# Reading a minibinder's interface with sigma-70 region 4

The target was an RNA polymerase sigma-70 region 4 domain-containing protein from Chitinophagaceae, possibly a single domain of it. The site comprised a helix and the loop just before it.

Target sequence: MQEIVPTRIVIYAKDISNITGKKERTARKIIAQIRRRYNKKPGDLITIYEFCEHTGISEERVRQFLTR

Starting minibinder, 91 residues: SKKLKKKKLLKKLTELEILATEVIRENADSEETVAVARRLRGIFTRLRELVESGDYSEEEFNQYLDEATDLALDYSFDEIEDAIDEVDEIQ

The target's loop supplied Lys22 and Lys23, and its helix supplied Arg25, Thr26, Arg28, Lys29, Ala32, Gln33 and Arg36. Every structure and binding effect described here came from computation, not experiment. Each candidate was made from, and compared with, the current lead, meaning the best design so far. Initially this was the starting design, which could not be placed reliably on the target.

## Helices 3 and 4 and their connecting loop

With N62E+S76Y, the binder's predicted affinity was roughly preserved. Glu62, on binder helix 3, formed a salt bridge with target Arg25, while Tyr76, in the binder's loop, rested against target Arg36. These plausible contacts brought no net advantage, and neither edit was kept.

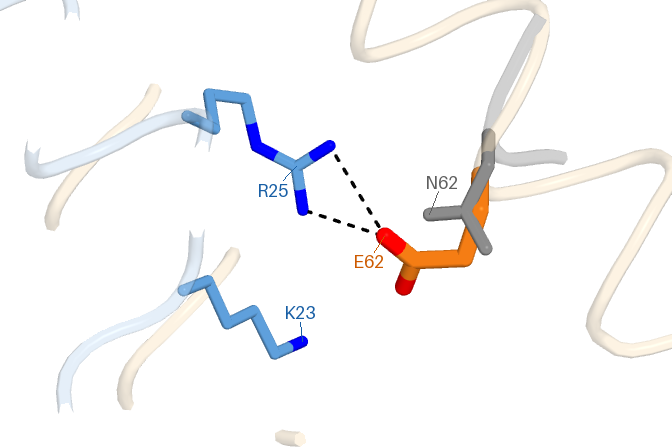
N62E beside target Lys23 and Arg25, with the old side chain gray, the new one orange and target residues blue. Only one of the repeated predictions is pictured each time, with dashes for its possible hydrogen bonds; the text goes by what most predictions agree on, which may be fewer bonds.

The I84R+D88E mutant was expected to bind less avidly than the current lead. Both edits lay on binder helix 4, one replacing a hydrophobic side chain with a positive one, the other lengthening an acid. Neither design had a dependable placement, so contacts could not explain the loss.

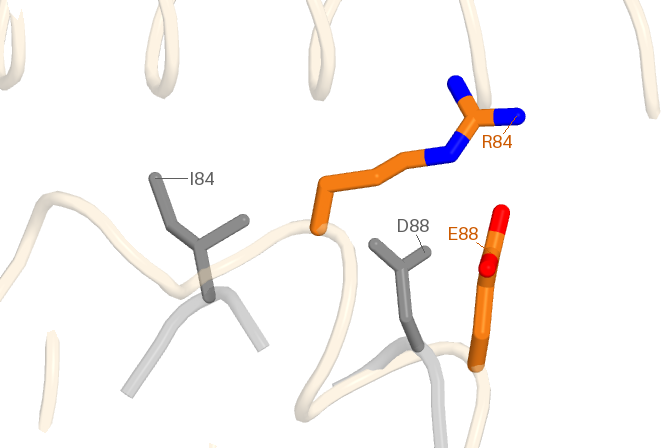
I84R+D88E, with the old binder overlaid on the new placement and no target residue near enough to draw.

D88N was predicted to destabilize the complex. It removed a negative charge while keeping nearly the same shape, which may have reduced attraction to this lysine- and arginine-rich site. The binding geometry remained too uncertain to identify a lost contact.

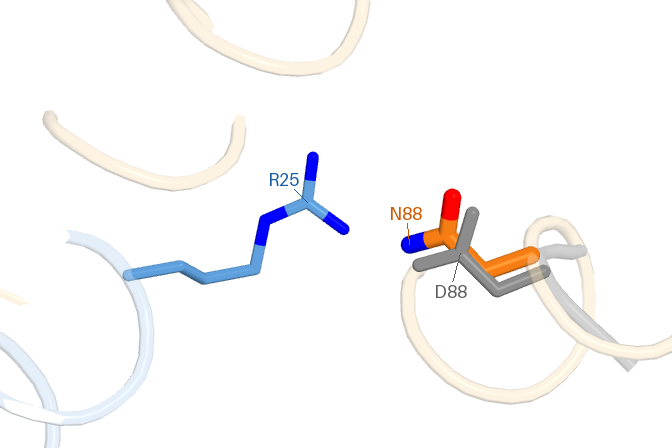
D88N near target Arg25, with the old binder overlaid on the new placement.

Relative to the current lead, L73I+D85E strengthened the modelled association, and both edits were carried forward. The binder now had a well-defined position. Its Ile73, on helix 3, lay against target Arg28 and Ala32, while its Glu85, on helix 4, formed salt bridges with target Lys22 and Lys29 and touched Thr26. Isoleucine's different branching or glutamate's longer reach could have helped, but neither edit was tested alone.

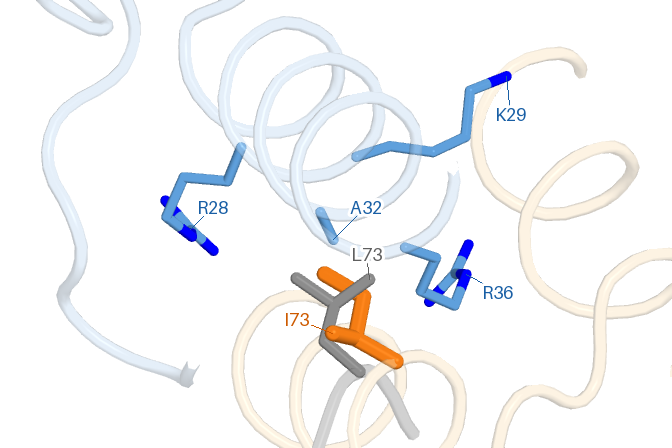
L73I among target Arg28, Lys29, Ala32 and Arg36.

The I73F variant probably bound worse, according to the prediction. Binder Ile73 had fitted against target Arg28 and Ala32, whereas phenylalanine left the binder's position uncertain. A rigid aromatic ring may have been too bulky so close to the target helix.

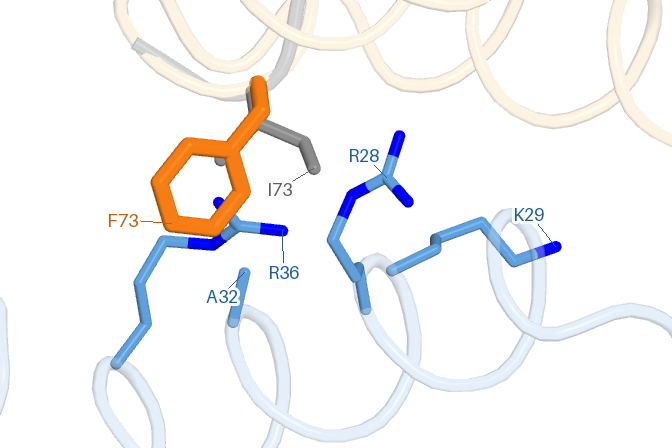
I73F overlaid on the earlier design's placement, with target Arg28, Lys29, Ala32 and Arg36.

## Around target Arg25 and Arg28

For D66S+D70K, the predicted outcome was a large loss of affinity. On binder helix 3, Asp66 had formed salt bridges with target Arg25 and Arg28, and Asp70 with Arg28. With one charge removed and the other reversed, no reliable arrangement emerged. Lost charge complementarity was a likely cause, though each edit's share was unknown.

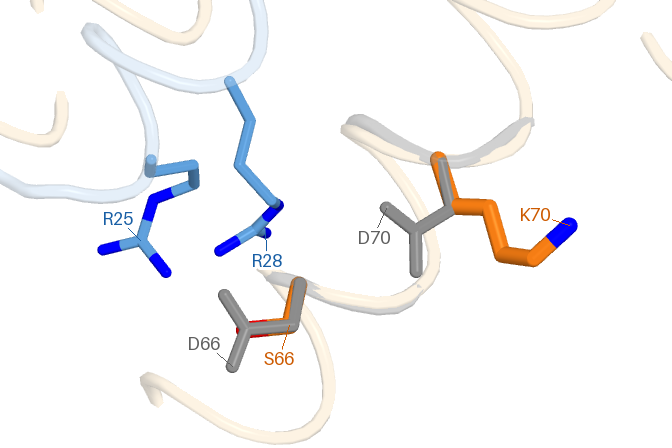
D66S+D70K overlaid on the earlier design's placement, with target Arg25 and Arg28.

When D88E was made alone, computed affinity fell sharply. Binder Asp88 had leaned on target Lys23 and formed salt bridges with both Lys23 and Arg25; the glutamate variant could not be placed with confidence. Because the charge was unchanged, the result suggested that one extra methylene put the carboxylate in an unsuitable position.

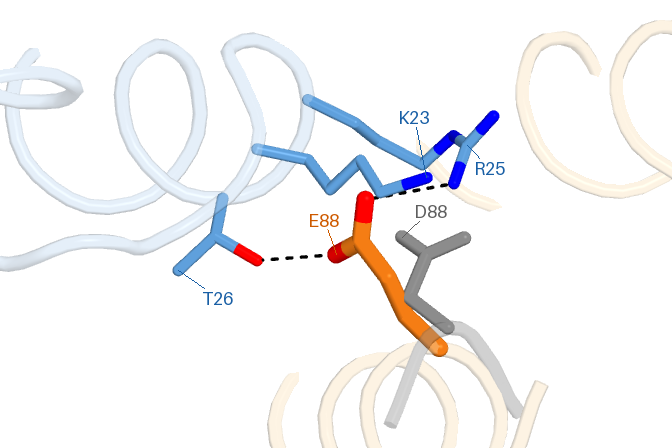
D88E beside target Lys23, Arg25 and Thr26.

The N62D mutant was expected to bind more avidly than the current lead, and it took over that role. Binder Asn62 had hydrogen-bonded to target Arg25, whereas Asp62 formed salt bridges with target Lys23 and Arg25. Exchanging an amide for a carboxylate probably added electrostatic attraction without demanding more room.

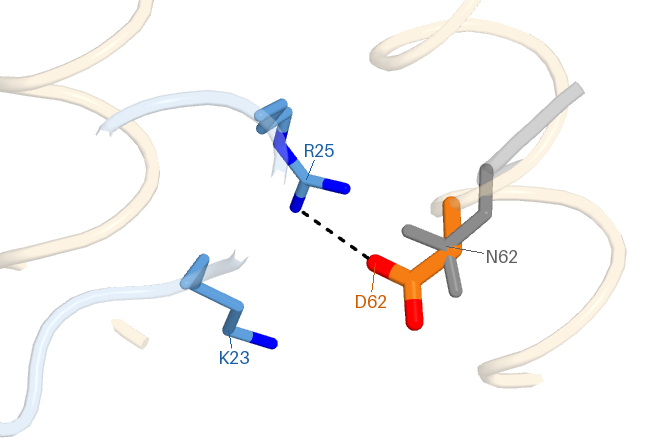
N62D beside target Lys23 and Arg25.

## Along the target helix

E81Y was predicted to destabilize the complex greatly. Glu81, on binder helix 4, had lain against target Lys29 and formed a salt bridge with Arg36. Tyrosine kept the Lys29 contact but offered Arg36 only a hydrogen bond, and binder Ile73 lost a contact with target Lys29. The neutral ring apparently cost both a charge pair and some neighboring fit.

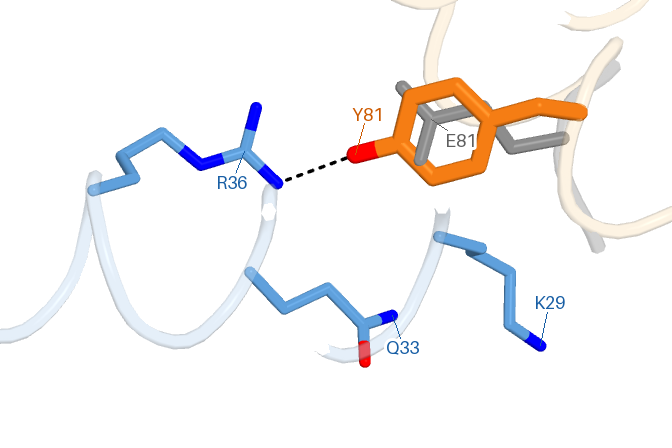
E81Y with target Lys29, Gln33 and Arg36.

Compared with the current lead, T69M strengthened the predicted association and was retained. Thr69, on binder helix 3, had touched only target Arg25, while methionine reached Lys29 as well. Arginine and lysine carry their charges on hydrocarbon stems, and a long, flexible, nonpolar side chain plausibly covered more of that surface.

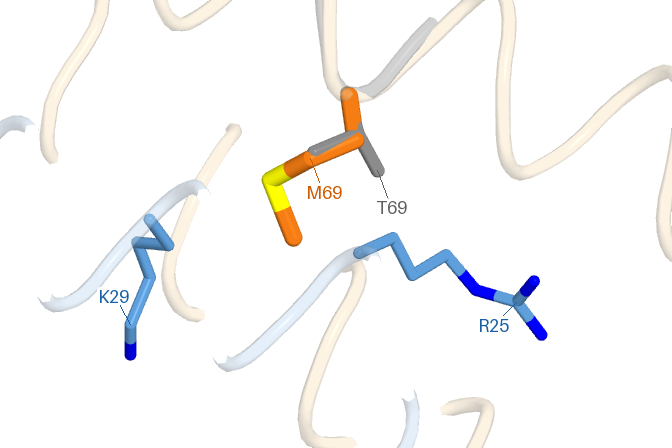
T69M with target Arg25 and Lys29.

The D66Y+I73W variant probably bound far worse, as modelled. Binder Asp66 had paired with target Arg25 and Arg28, while binder Ile73 had nestled against target Arg28, Lys29 and Ala32 and made a backbone hydrogen bond to Arg36. With the two aromatics, the binder had no trustworthy placement. Lost charge, crowding or both could have been responsible.

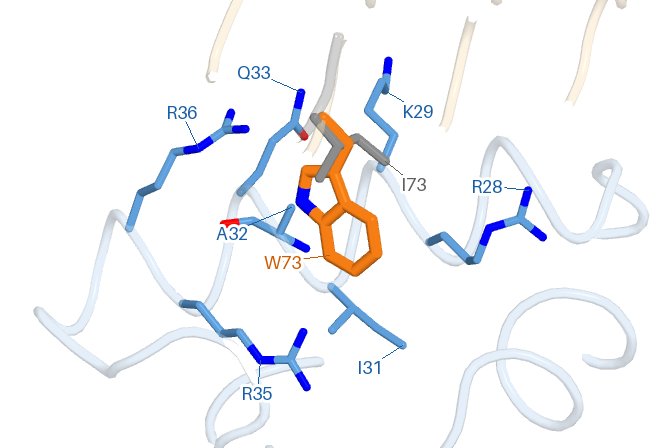
I73W overlaid on the earlier design's placement, with target residues including Arg28, Lys29, Ala32 and Arg36.

For D62P+D88N, the prediction was a steep loss of affinity. Both binder aspartates had formed salt bridges with target Arg25, and Asp88 had also touched target Lys23. Afterward, the geometry of the complex was uncertain. Besides the removal of two charges, proline may have distorted helix 3, since it lacks the backbone hydrogen that helices use for bonding.

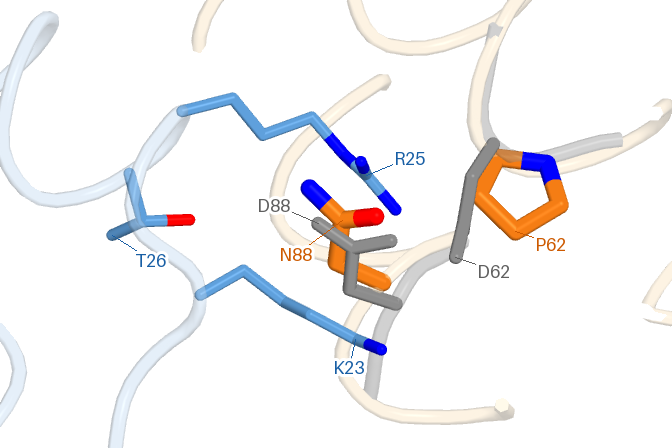
D62P+D88N overlaid on the earlier design's placement, with target Lys23, Arg25 and Thr26.

With I73E, the binder's predicted affinity dropped steeply. The binder adopted a different position: instead of isoleucine's contacts along the target helix, Glu73 touched target Lys22 and hydrogen-bonded to Thr26 and the backbone of Lys23. Even against such a positive site, an extra acid seemed a poor substitute for a compact hydrophobic contact.

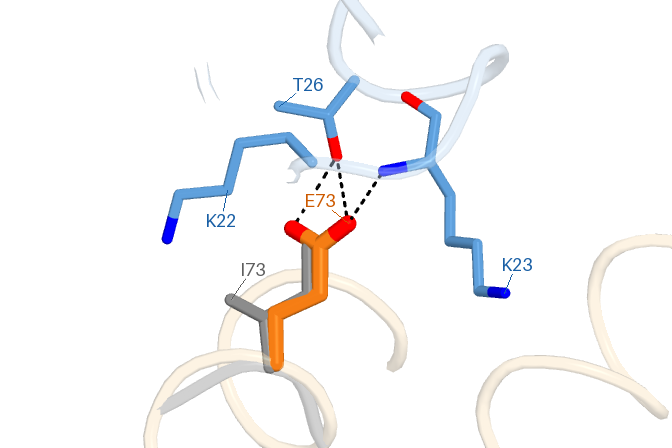
I73E with target Lys22, Lys23 and Thr26, the old binder overlaid on the new placement.

## The two ends of the site

The D70E+E89Y mutant was expected to bind less avidly than the current lead. Binder Asp70 had formed a salt bridge with target Arg28, and Glu89, on binder helix 4, with target Lys22. Neither replacement maintained a consistent contact, even though Glu70 kept its charge. Either missing bridge could have accounted for the decline.

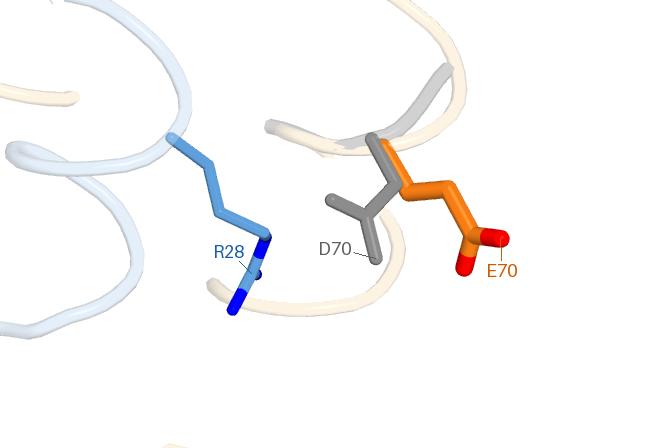
D70E beside target Arg28.

E85F strongly destabilized the modelled complex. Phenylalanine touched target Thr26 and Lys29 but could not reproduce the salt bridges from binder Glu85 to target Lys22 and Lys29. Binder Ile73 also lost its backbone hydrogen bond to target Arg36, and binder Asp88 no longer rested on target Lys23. The glutamate therefore appeared to help seat the wider interface.

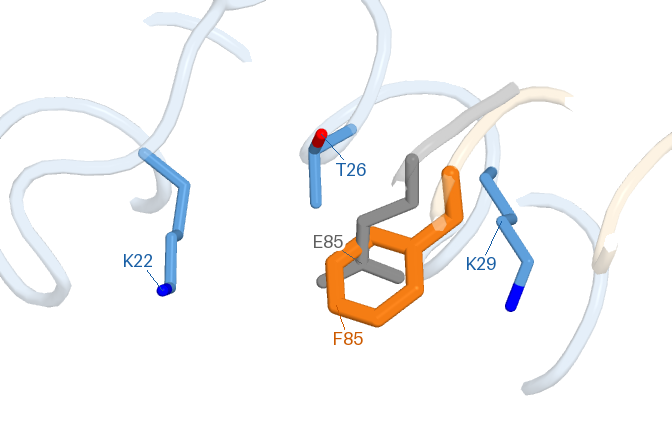
E85F with target Lys22, Thr26 and Lys29.

The D62M+E81A variant probably bound worse, by the computed comparison. Binder Met62 made a backbone hydrogen bond to target Arg25 in place of a salt bridge, and binder Ala81 still touched target Lys29 but gave up the bridge to Arg36. Elsewhere, binder Asp88 gained packing against target Arg25, while binder Ile73 lost its contacts with target Ala32 and Arg36. The missing charge pairs offered a likely explanation, though their effects could not be separated.

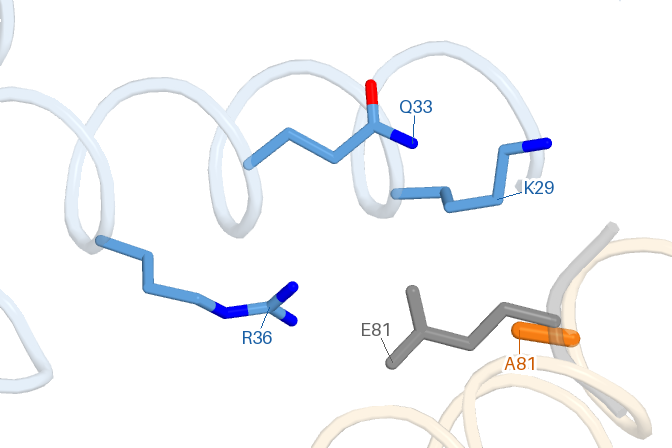
E81A with target Lys29, Gln33 and Arg36.

For E58R+D78E, the predicted outcome was a gain of affinity, and both edits were kept. On binder helix 4, Glu78 preserved aspartate's salt bridge with target Arg36 and also lay against that residue. On helix 3, Glu58 had lacked a lasting target contact, and Arg58 brought a positive charge near target Lys23, normally an unfavorable arrangement. The added packing was the easier change to rationalize, but no candidate isolated either edit.

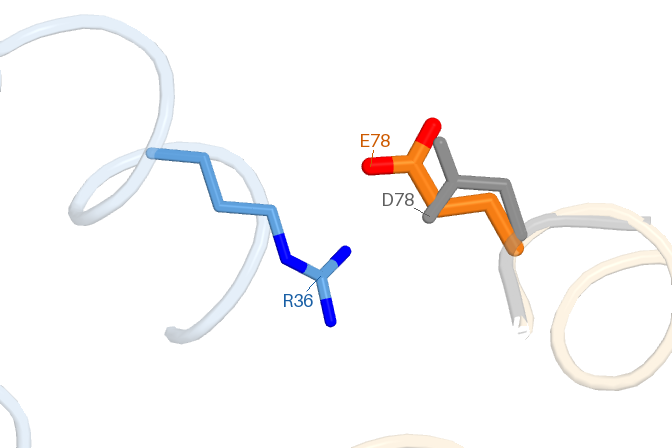
D78E beside target Arg36.

The D62Y edit was predicted to weaken binding. Binder Asp62's salt bridge with target Arg25 gave way to a hydrogen bond from tyrosine to target Lys23, and binder Ile73 lost its contact with target Lys29. As in the comparison with asparagine, a neutral polar group seemed less suitable here than a short acid.

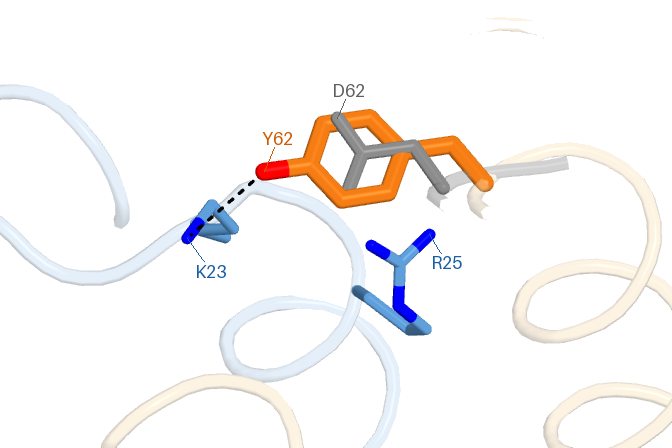
D62Y beside target Lys23 and Arg25.

When E89D was made, computed affinity stayed about the same, and the current lead kept Glu89. Both binder acids formed a salt bridge with target Lys22. A flexible lysine in a loop may have been able to accommodate either length.

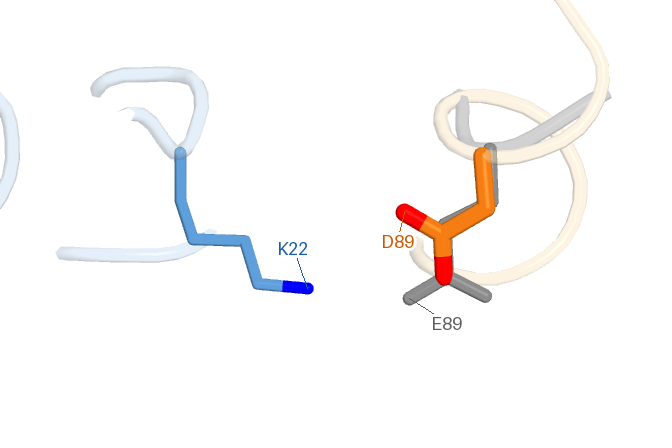
E89D beside target Lys22.

## The assembled interface

The best design overall carried E58R+N62D+T69M+L73I+D78E+D85E. It was predicted to bind far better than the start, with a confidently modelled interface.

Final sequence: SKKLKKKKLLKKLTELEILATEVIRENADSEETVAVARRLRGIFTRLRELVESGDYSREEFDQYLDEAMDLAIDYSFEEIEDAIEEVDEIQ

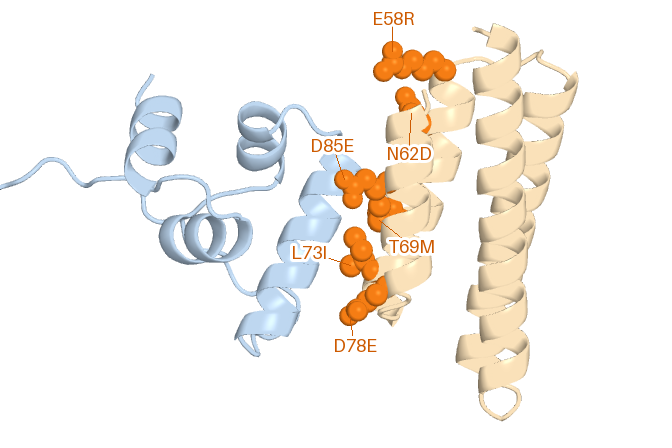
The whole final complex, with the target pale blue, the binder pale orange and side chains that differ from the start as orange spheres.

The predictions favored two binder helices presenting acids around a small nonpolar patch. On helix 3, Asp62 and Asp66 paired with target Arg25, and Asp66 and Asp70 with target Arg28. On helix 4, Glu78 and Glu81 paired with target Arg36, Asp82 and Glu85 with target Lys29, Glu85 and Glu89 with target Lys22, and Asp88 with target Arg25. Length could matter as well as charge: binder position 88 preferred aspartate, whereas 89 accepted either acid. The gains involving Glu78, Glu85 and Arg58 came only from paired edits.

In the nonpolar patch, the predictions favored a flexible methionine at binder position 69, across target Arg25 and Lys29, and a compact isoleucine at 73, against target Arg28, Lys29 and Ala32. Binder Leu65 also touched target Arg25 but, like Asp82, was never varied. The predictions disfavored an aromatic or an acid at binder position 73, aromatics in place of the acids at 62, 81 and 85, lengthening or neutralizing Asp88, and giving up the acids at 66 and 70 together.